# Mutating a minibinder against ComE1

The target is the putative DNA uptake protein ComE1 from Gammaproteobacteria, possibly just one domain of it: MTTQTDSQVAPAMMGDKLNINIATASEIQKSLTGIGAKKAEAIVQYREKHGNFTNAEQLLEVQGIGKATLEKNRDRIIF

The starting design is an 89-residue minibinder: SRRERYLRLLAEEAAFFMEEYVESPEEFDEEAFLELIEPVSLREFRRIARDGLRLYRRRHGGRLSPETRRRLEEFIRRIAEAVRRREAQ

Predicted starting complex, target first:
Amino acid sequence: MTTQTDSQVAPAMMGDKLNINIATASEIQKSLTGIGAKKAEAIVQYREKHGNFTNAEQLLEVQGIGKATLEKNRDRIIF
Amino acid sequence: SRRERYLRLLAEEAAFFMEEYVESPEEFDEEAFLELIEPVSLREFRRIARDGLRLYRRRHGGRLSPETRRRLEEFIRRIAEAVRRREAQ
Repeated sequence: MTTQTDSQVAPAMMGDKLNINIATASEIQKSLTGIGAKKAEAIVQYREKHGNFTNAEQLLEVQGIGKATLEKNRDRIIF
Repeated sequence: SRRERYLRLLAEEAAFFMEEYVESPEEFDEEAFLELIEPVSLREFRRIARDGLRLYRRRHGGRLSPETRRRLEEFIRRIAEAVRRREAQ
């Protein structure tokens, strides 16, 4: 029997932090503030093209993501 | 000040969202933008929009086509109304 708590945790989530290297675009969109579907897809495409993120600052290299978005999400991302 | 720096960063981000809206209004994620600028007052949003529009113009050669101007006005009006509603709650 799965519990409600276990079934509510997405595979990429570790507590309330998101592993951005394994998260799907949908998980990214749902977990990160200020990230819609297009930017979530851009994040996935970025890591597919350039390799896994190793730090949050690399989000600034994704088209349309700026420092305000980075500051809002920095503490919620793991690698 | 810290608030002043934050509002400047939000204006830079607003310019990115303005680019998204101008490119494809029907695909614009209003909820994502509102989450990003929470919590700002209507007065602060008007400042963010003013500065964001200035940055948008700089990035795109200074001139706005009639259609681009119309879409940016729509963007600002939509968000200002949403901010006003949140403030009243």

The site centres on two glycine-containing loops of the target, T33–G36 and G64–G66, and the helices that follow them, which carry K38, K39, K67, A68, T69 and K72. Glycine has no side chain, so these loops leave backbone open to a partner, while the lysines offer positive charge.

At the start, the binder's helix 1 lays L9, L10, E13 and F16 along target G64–T69, and its R5 and E20 form salt bridges with target E71 and K39. In the next binder loop, E27 pairs with target K38 and D29 rests on target G36. From helix 2, A32 touches target G34 and L36 touches target A68 and T69. Just beyond, the backbone of binder E38 hydrogen-bonds to target K72.

Nothing here was measured in a lab: every structure is modelled and every effect is a computed prediction. Each design is made from the running best and compared with it, and all mutations are in the binder.

## Helix 1 and the target's G64–T69 stretch

Design 1. What does F16D, in helix 1, do to the starting design?

Prediction: The mutation is neutral, so the starting design remains the running best. The F16 ring lay against target G64, I65 and G66, whereas the small, charged aspartate finds no lasting contact. Elsewhere, binder E35 gains a hydrogen bond to the backbone of target G34. Either the ring contributes little or the new bond offsets its loss.

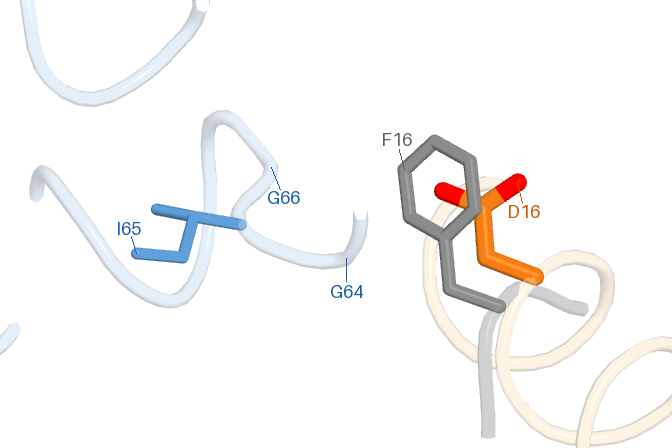
F16D beside target G64, I65 and G66, with the old side chain in gray, the new one in orange and target residues in blue. Dashes in these pictures mark polar contacts in a single prediction; a bond that most other predictions lack is treated as absent in the text.

Design 2. What follows from E13D, which shortens an acidic side chain in helix 1?

Prediction: The modelled interface improves, and this design becomes the running best. E13 hydrogen-bonded to the backbone of target G66, A68 and T69 and to the T69 side chain. D13 keeps these bonds and adds the backbone of target K67, though it no longer packs against T69. Binder E35 also bonds to the backbone of target G34, and the backbone of binder L36 to target K72.

Target K67 begins a helix, and a helix's first turn has free backbone NH groups that suit a carboxylate. The shorter aspartate probably fits this cradle more closely.

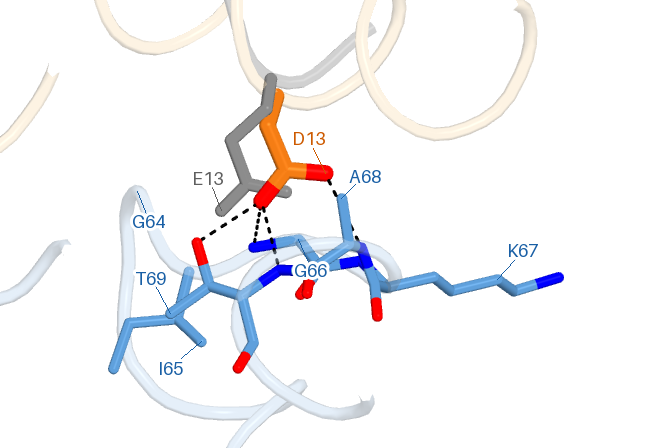
E13D with the target stretch from G64 to T69.

## Helix 2 and its neighbours

Design 3. How does the running best, now carrying D13, respond to L9W+F16H+A32L+L36N, spread over helices 1 and 2?

Prediction: The modelled interface deteriorates sharply, and the set is dropped. No reliable binding arrangement emerges, so there are no new contacts to read. Previously, binder L9 touched target K67 and A68, F16 covered target G64–G66, A32 met target G34, and L36 lay on target A68 and T69. Added bulk at 9 and 32 or added polarity at 16 and 36 could be responsible, but the effects cannot be separated.

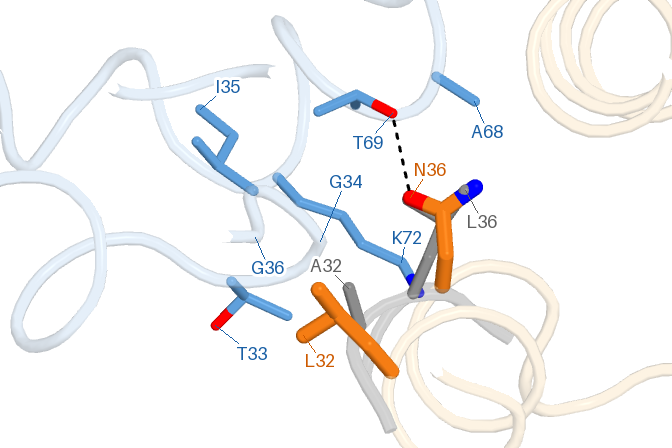
L36N and A32L near target T33–G36, A68, T69 and K72.

Design 4. What about F16L+F17M in helix 1 together with E35P+L36K in helix 2?

Prediction: The combination is strongly deleterious and is not kept. The model cannot place this binder with confidence. Binder F17 only grazed target G34 and K39, but F16, E35 and L36 all had steady contacts. Proline at 35 removes the side chain that bonded to target G34 and may distort the helix, while lysine at 36 puts positive charge near target K72. Both are plausible causes, and neither is isolated.

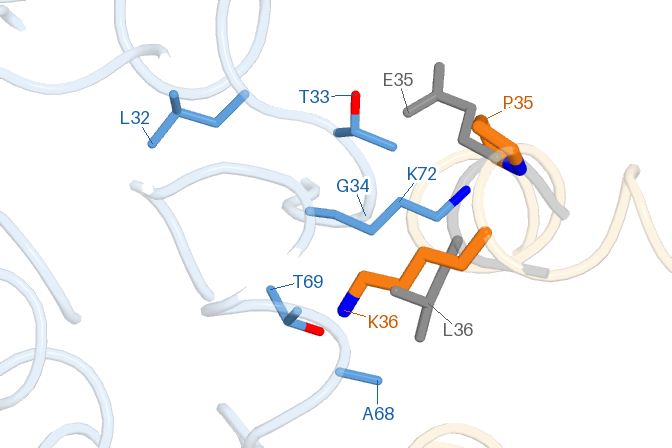
L36K and E35P laid onto the earlier design's pose, near target L32–G34, A68, T69 and K72.

Design 5. What happens with L36P alone, in helix 2?

Prediction: The modelled interface deteriorates severely, leaving the running best unchanged. L36 used its side chain against target A68 and T69 and its backbone to bond to target K72; with proline, the complex has no dependable geometry. Proline lacks both leucine's reach and a backbone NH, so it probably disturbs the packing and the helix together.

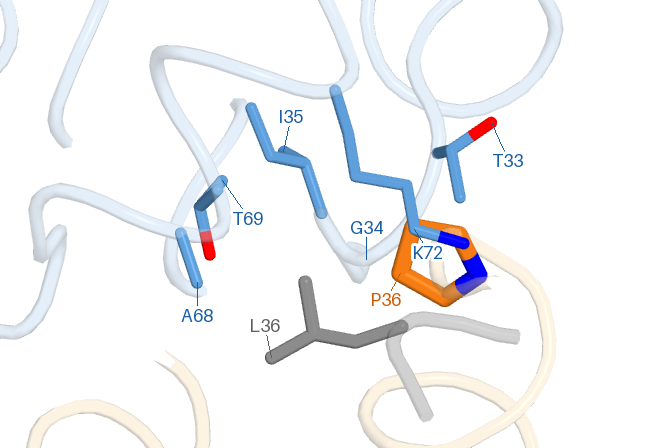
L36P laid onto the earlier design's pose, with target T33–I35, A68, T69 and K72.

Design 6. How does E35F, an aromatic ring in place of an acid in helix 2, fare?

Prediction: It is strongly deleterious and is discarded. The glutamate's hydrogen bond to the backbone of target G34 disappears, and the ring merely brushes target T33 and K72. The backbone of binder E38 also loses its bond to target K72. A bulky nonpolar group may be a poor match for this polar edge, although the lost bonds alone need not explain so large a drop.

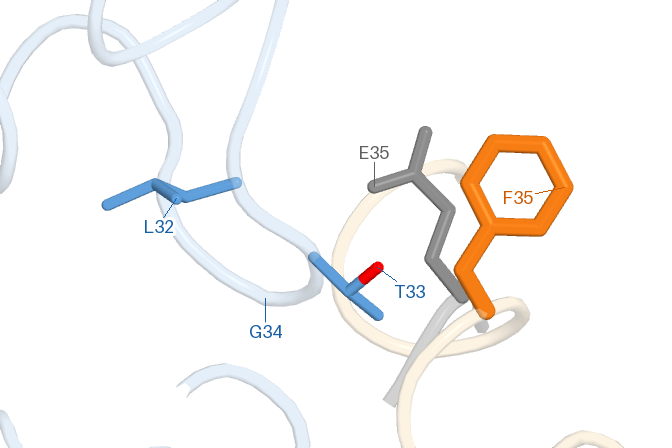
E35F beside target L32, T33 and G34.

Design 7. What is the effect of E38R, a charge reversal in the loop after helix 2?

Prediction: The modelled interface is about as good as before, and the running best keeps E38. That residue reached target K72 through its backbone, and R38 makes no persistent contact. Binder L36 trades packing on target A68 for packing on K72 and loses its backbone bond to K72, while binder E35 releases target G34. These contacts appear dispensable here, and the charge at 38 seems to matter little.

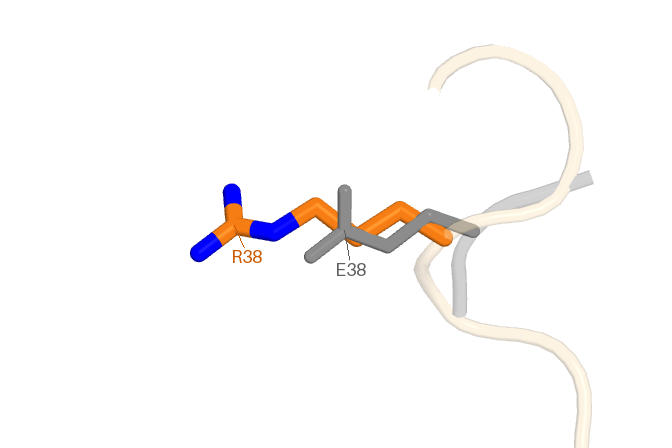
E38R, with no target residue close enough to be drawn.

Design 8. What does A32Q do in helix 2?

Prediction: The mutation is highly deleterious and is not carried forward. The alanine's methyl group sat against target G34, and with glutamine no credible docking is found. A methyl facing a glycine lets two backbones approach closely, so there may be no room for a longer side chain.

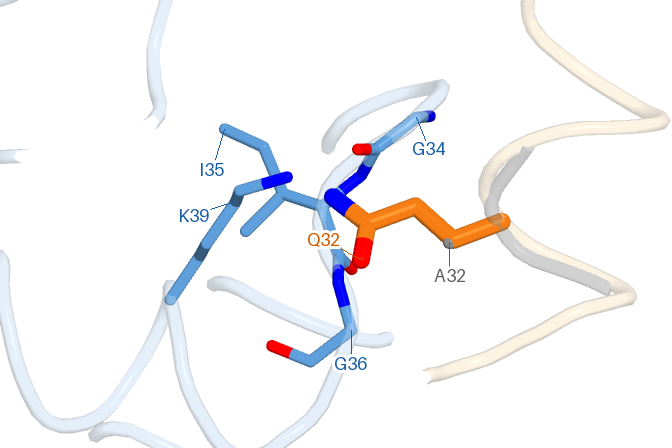
A32Q laid onto the earlier design's pose, facing target G34–G36 and K39.

Design 9. And A32L, a nonpolar replacement at the same position?

Prediction: The modelled interface deteriorates greatly, so A32 stays. Leucine touches target I35 as well as G34, but binder E27 loses its salt bridge to target K38, binder E35 its bond to target G34, and binder L36 its contact with target A68. Since polar and nonpolar replacements both fare badly, size is the likely problem. A local contact can come at the expense of the wider fit.

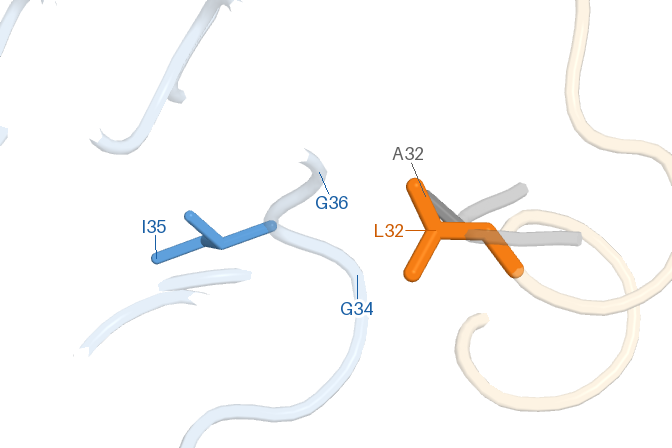
A32L against target G34, I35 and G36.

## Helix 1, the loops and positions beyond the site

Design 10. What comes of D13E+F16V+F17D in helix 1, combined with D29V in the following loop?

Prediction: The set is strongly deleterious and is dropped. The binder's position becomes uncertain. Before, D13 bonded to target G66–T69, F16 covered target G64–G66, F17 skimmed target G34 and K39, and D29 rested on target G36. Returning to E13 undoes an earlier gain, but the starting design docked with that glutamate, so the other mutations probably contribute.

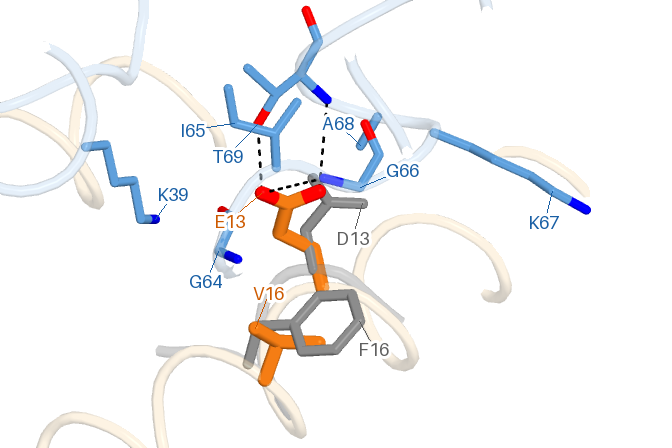
D13E and F16V with target K39 and G64–T69.

Design 11. How does F16N+E35D+P39D+A80E fare, with changes in helix 1, helix 2, the loop after it and helix 4?

Prediction: The modelled interface improves, and all four mutations enter the running best. N16 gives up the ring's broad contact with target G64–G66 but packs against G64 and hydrogen-bonds to its backbone. D39 forms a salt bridge with target K72, where proline had no steady contact. D35 loses the bond to target G34 and only grazes T33 and K72, and position 80 has no steady contact before or after. Binder L36 shifts from target A68 to K72, and binder E38 loses its backbone bond to K72.

An amide on exposed backbone and an acid beside a lysine both make chemical sense, but no single mutation can be credited from this design.

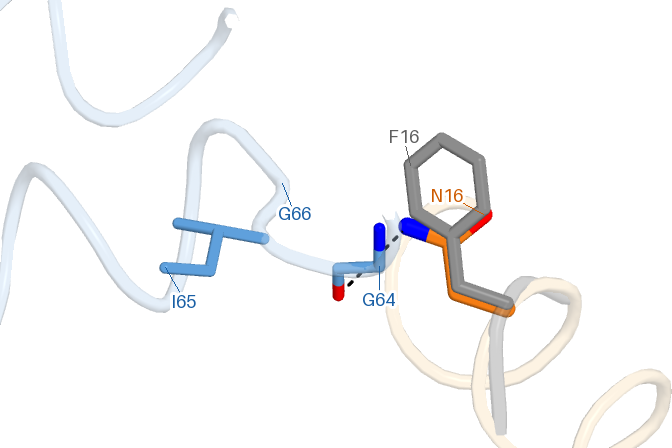
F16N beside target G64, I65 and G66.

Design 12. On this new running best, what does L9D do in helix 1?

Prediction: The mutation is neutral, and L9 is retained. Aspartate packs against target K67 and A68 just as leucine did, without forming a salt bridge to the lysine. The position apparently does not require a hydrophobic side chain.

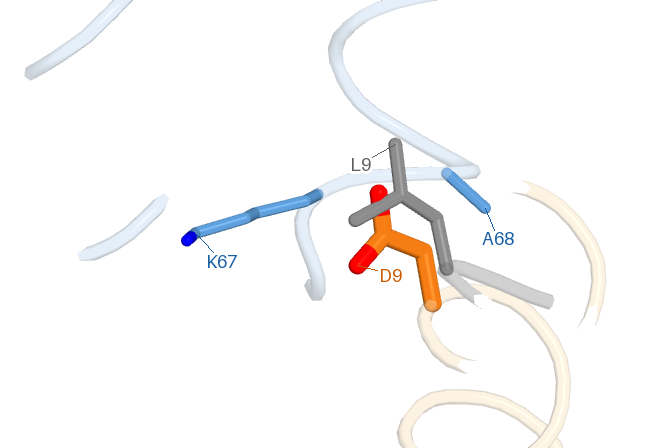
L9D next to target K67 and A68.

Design 13. What about I76V, which removes one carbon from a side chain in helix 4?

Prediction: The modelled interface is essentially unchanged, so the running best stands. Neither isoleucine nor valine makes a lasting contact with the target, and such a conservative swap probably leaves the binder's fold intact.

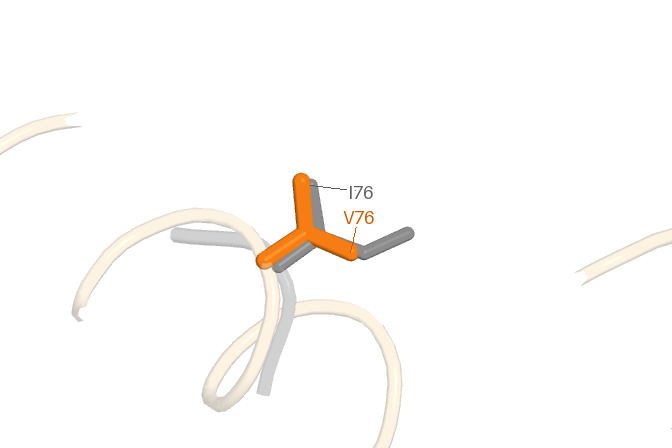
I76V, with no target residue near enough to be drawn.

Design 14. How does F17L, in helix 1, turn out?

Prediction: It is deleterious, and F17 is kept. The ring lightly touched target G34 and K39, and leucine grazes only K39. The larger changes are elsewhere: binder N16 loses its bond to the backbone of target G64, and binder Y6 gives up its hydrogen bond and packing with target K72, moving onto A68. Binder D35 gains a bond to the backbone of target G34, which does not make up the difference. F17 may help set how helix 1 sits, despite its faint direct contact.

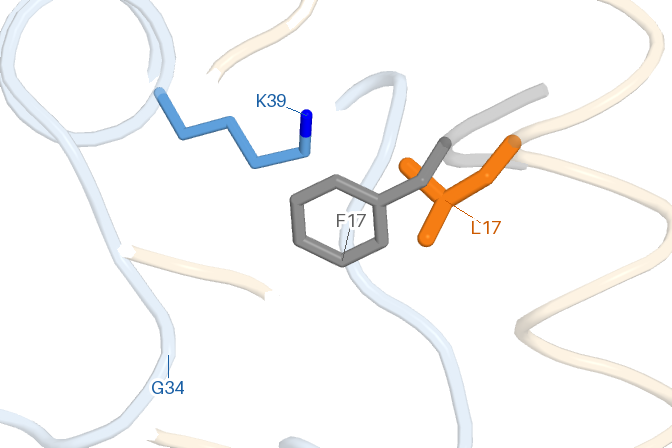
F17L near target G34 and K39.

Design 15. What follows from D39N, in the loop after helix 2?

Prediction: The modelled interface deteriorates drastically, and D39 stays. Asparagine has nearly the shape of aspartate but lacks the charge for the salt bridge to target K72, and no trustworthy complex results. This suggests that the running best depends on that charge. Earlier designs docked with uncharged P39, however, so the need may be specific to this sequence or to a loop without proline.

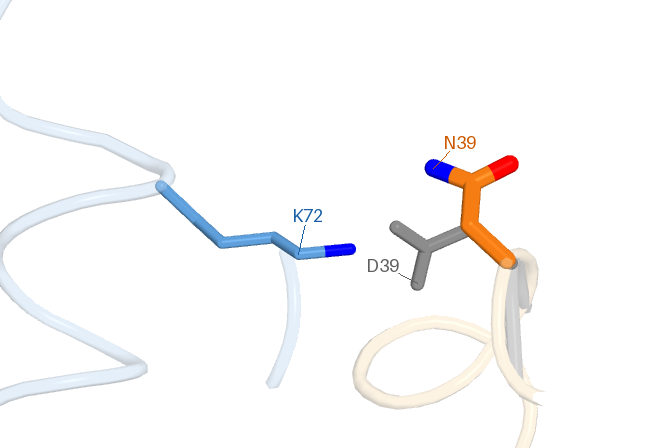
D39N laid onto the earlier design's pose, beside target K72.

Design 16. What is the result of D13T in helix 1 with E27D+E38D+D39L in the loops?

Prediction: The combination is strongly deleterious and is set aside. The model settles on no reliable arrangement. Threonine removes the carboxylate held by target G66–T69, leucine removes the partner of target K72, and D27 shortens the reach toward target K38. Binder E38 had no steady contact to lose. The loss of D39 could suffice, given design 15, so little can be concluded about the others.

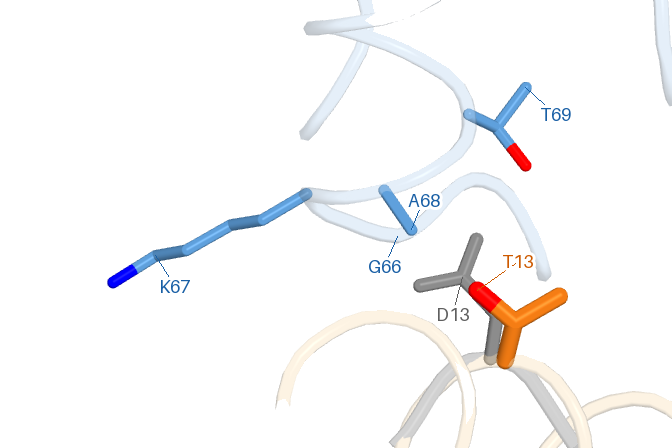
D13T laid onto the earlier design's pose, with target G66–T69.

Design 17. What happens with D13N+N16S+E20D in helix 1 and D39W in the loop after helix 2?

Prediction: The modelled interface deteriorates steeply, and the running best is unchanged. Again the binder cannot be confidently positioned. N13 removes the charge facing target G66–T69, S16 and D20 shorten the side chains that reached target G64 and K39, and W39 cannot form a salt bridge with target K72. With D39 also replaced, the cost of the helix 1 mutations remains unknown.

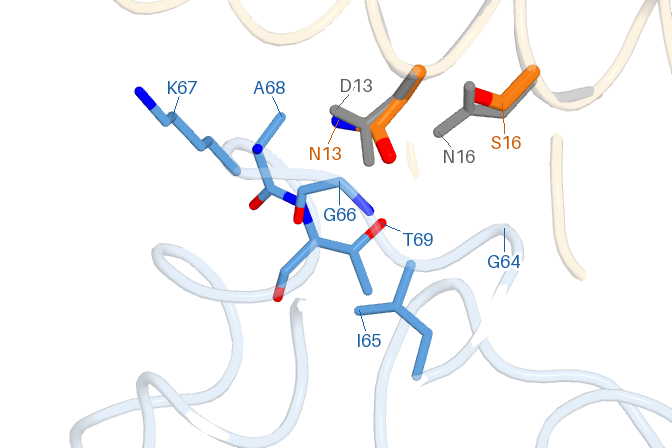
D13N and N16S laid onto the earlier design's pose, along target G64–T69.

## What this target wants

The overall best is design 11, which carries E13D+F16N+E35D+P39D+A80E. Its interface is confidently modelled and is predicted to be far better than that of the starting design.

Its sequence is: SRRERYLRLLAEDAANFMEEYVESPEEFDEEAFLDLIEDVSLREFRRIARDGLRLYRRRHGGRLSPETRRRLEEFIRRIEEAVRRREAQ

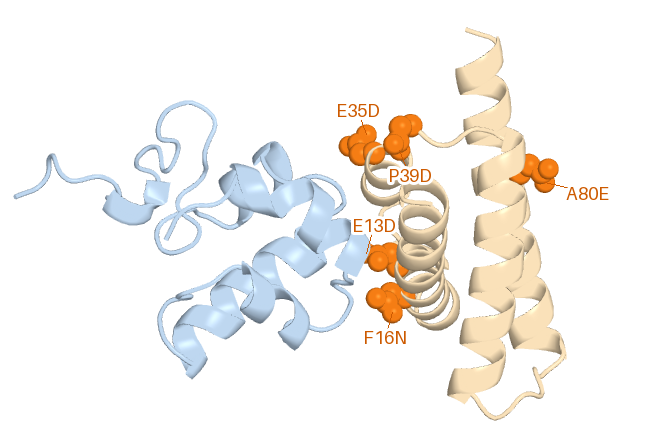
The whole final complex, with the target in pale blue, the binder in pale orange and the side chains that differ from the start as orange spheres.

The predictions favor a short acid at binder position 13, nested against the backbone of target G66–T69. E13D is the only improvement traced to a single mutation. They also favor aspartate at 39, paired with target K72, which binder Y6 and L36 contact as well. Binder E20 and E27 supply acids for target K39 and K38, though neither was mutated alone.

Against the target's glycine loops, the predictions favor alanine at 32 and accommodate asparagine at 16, where an aromatic ring appears unnecessary. Leucine at 36 and phenylalanine at 17 are worth keeping, while positions 9, 38 and 76 tolerated the single swaps tried.

The changes to avoid, by these predictions, are larger side chains at 32, proline at 36, phenylalanine at 35, leucine at 17 and loss of the charge at 39 once aspartate is in place.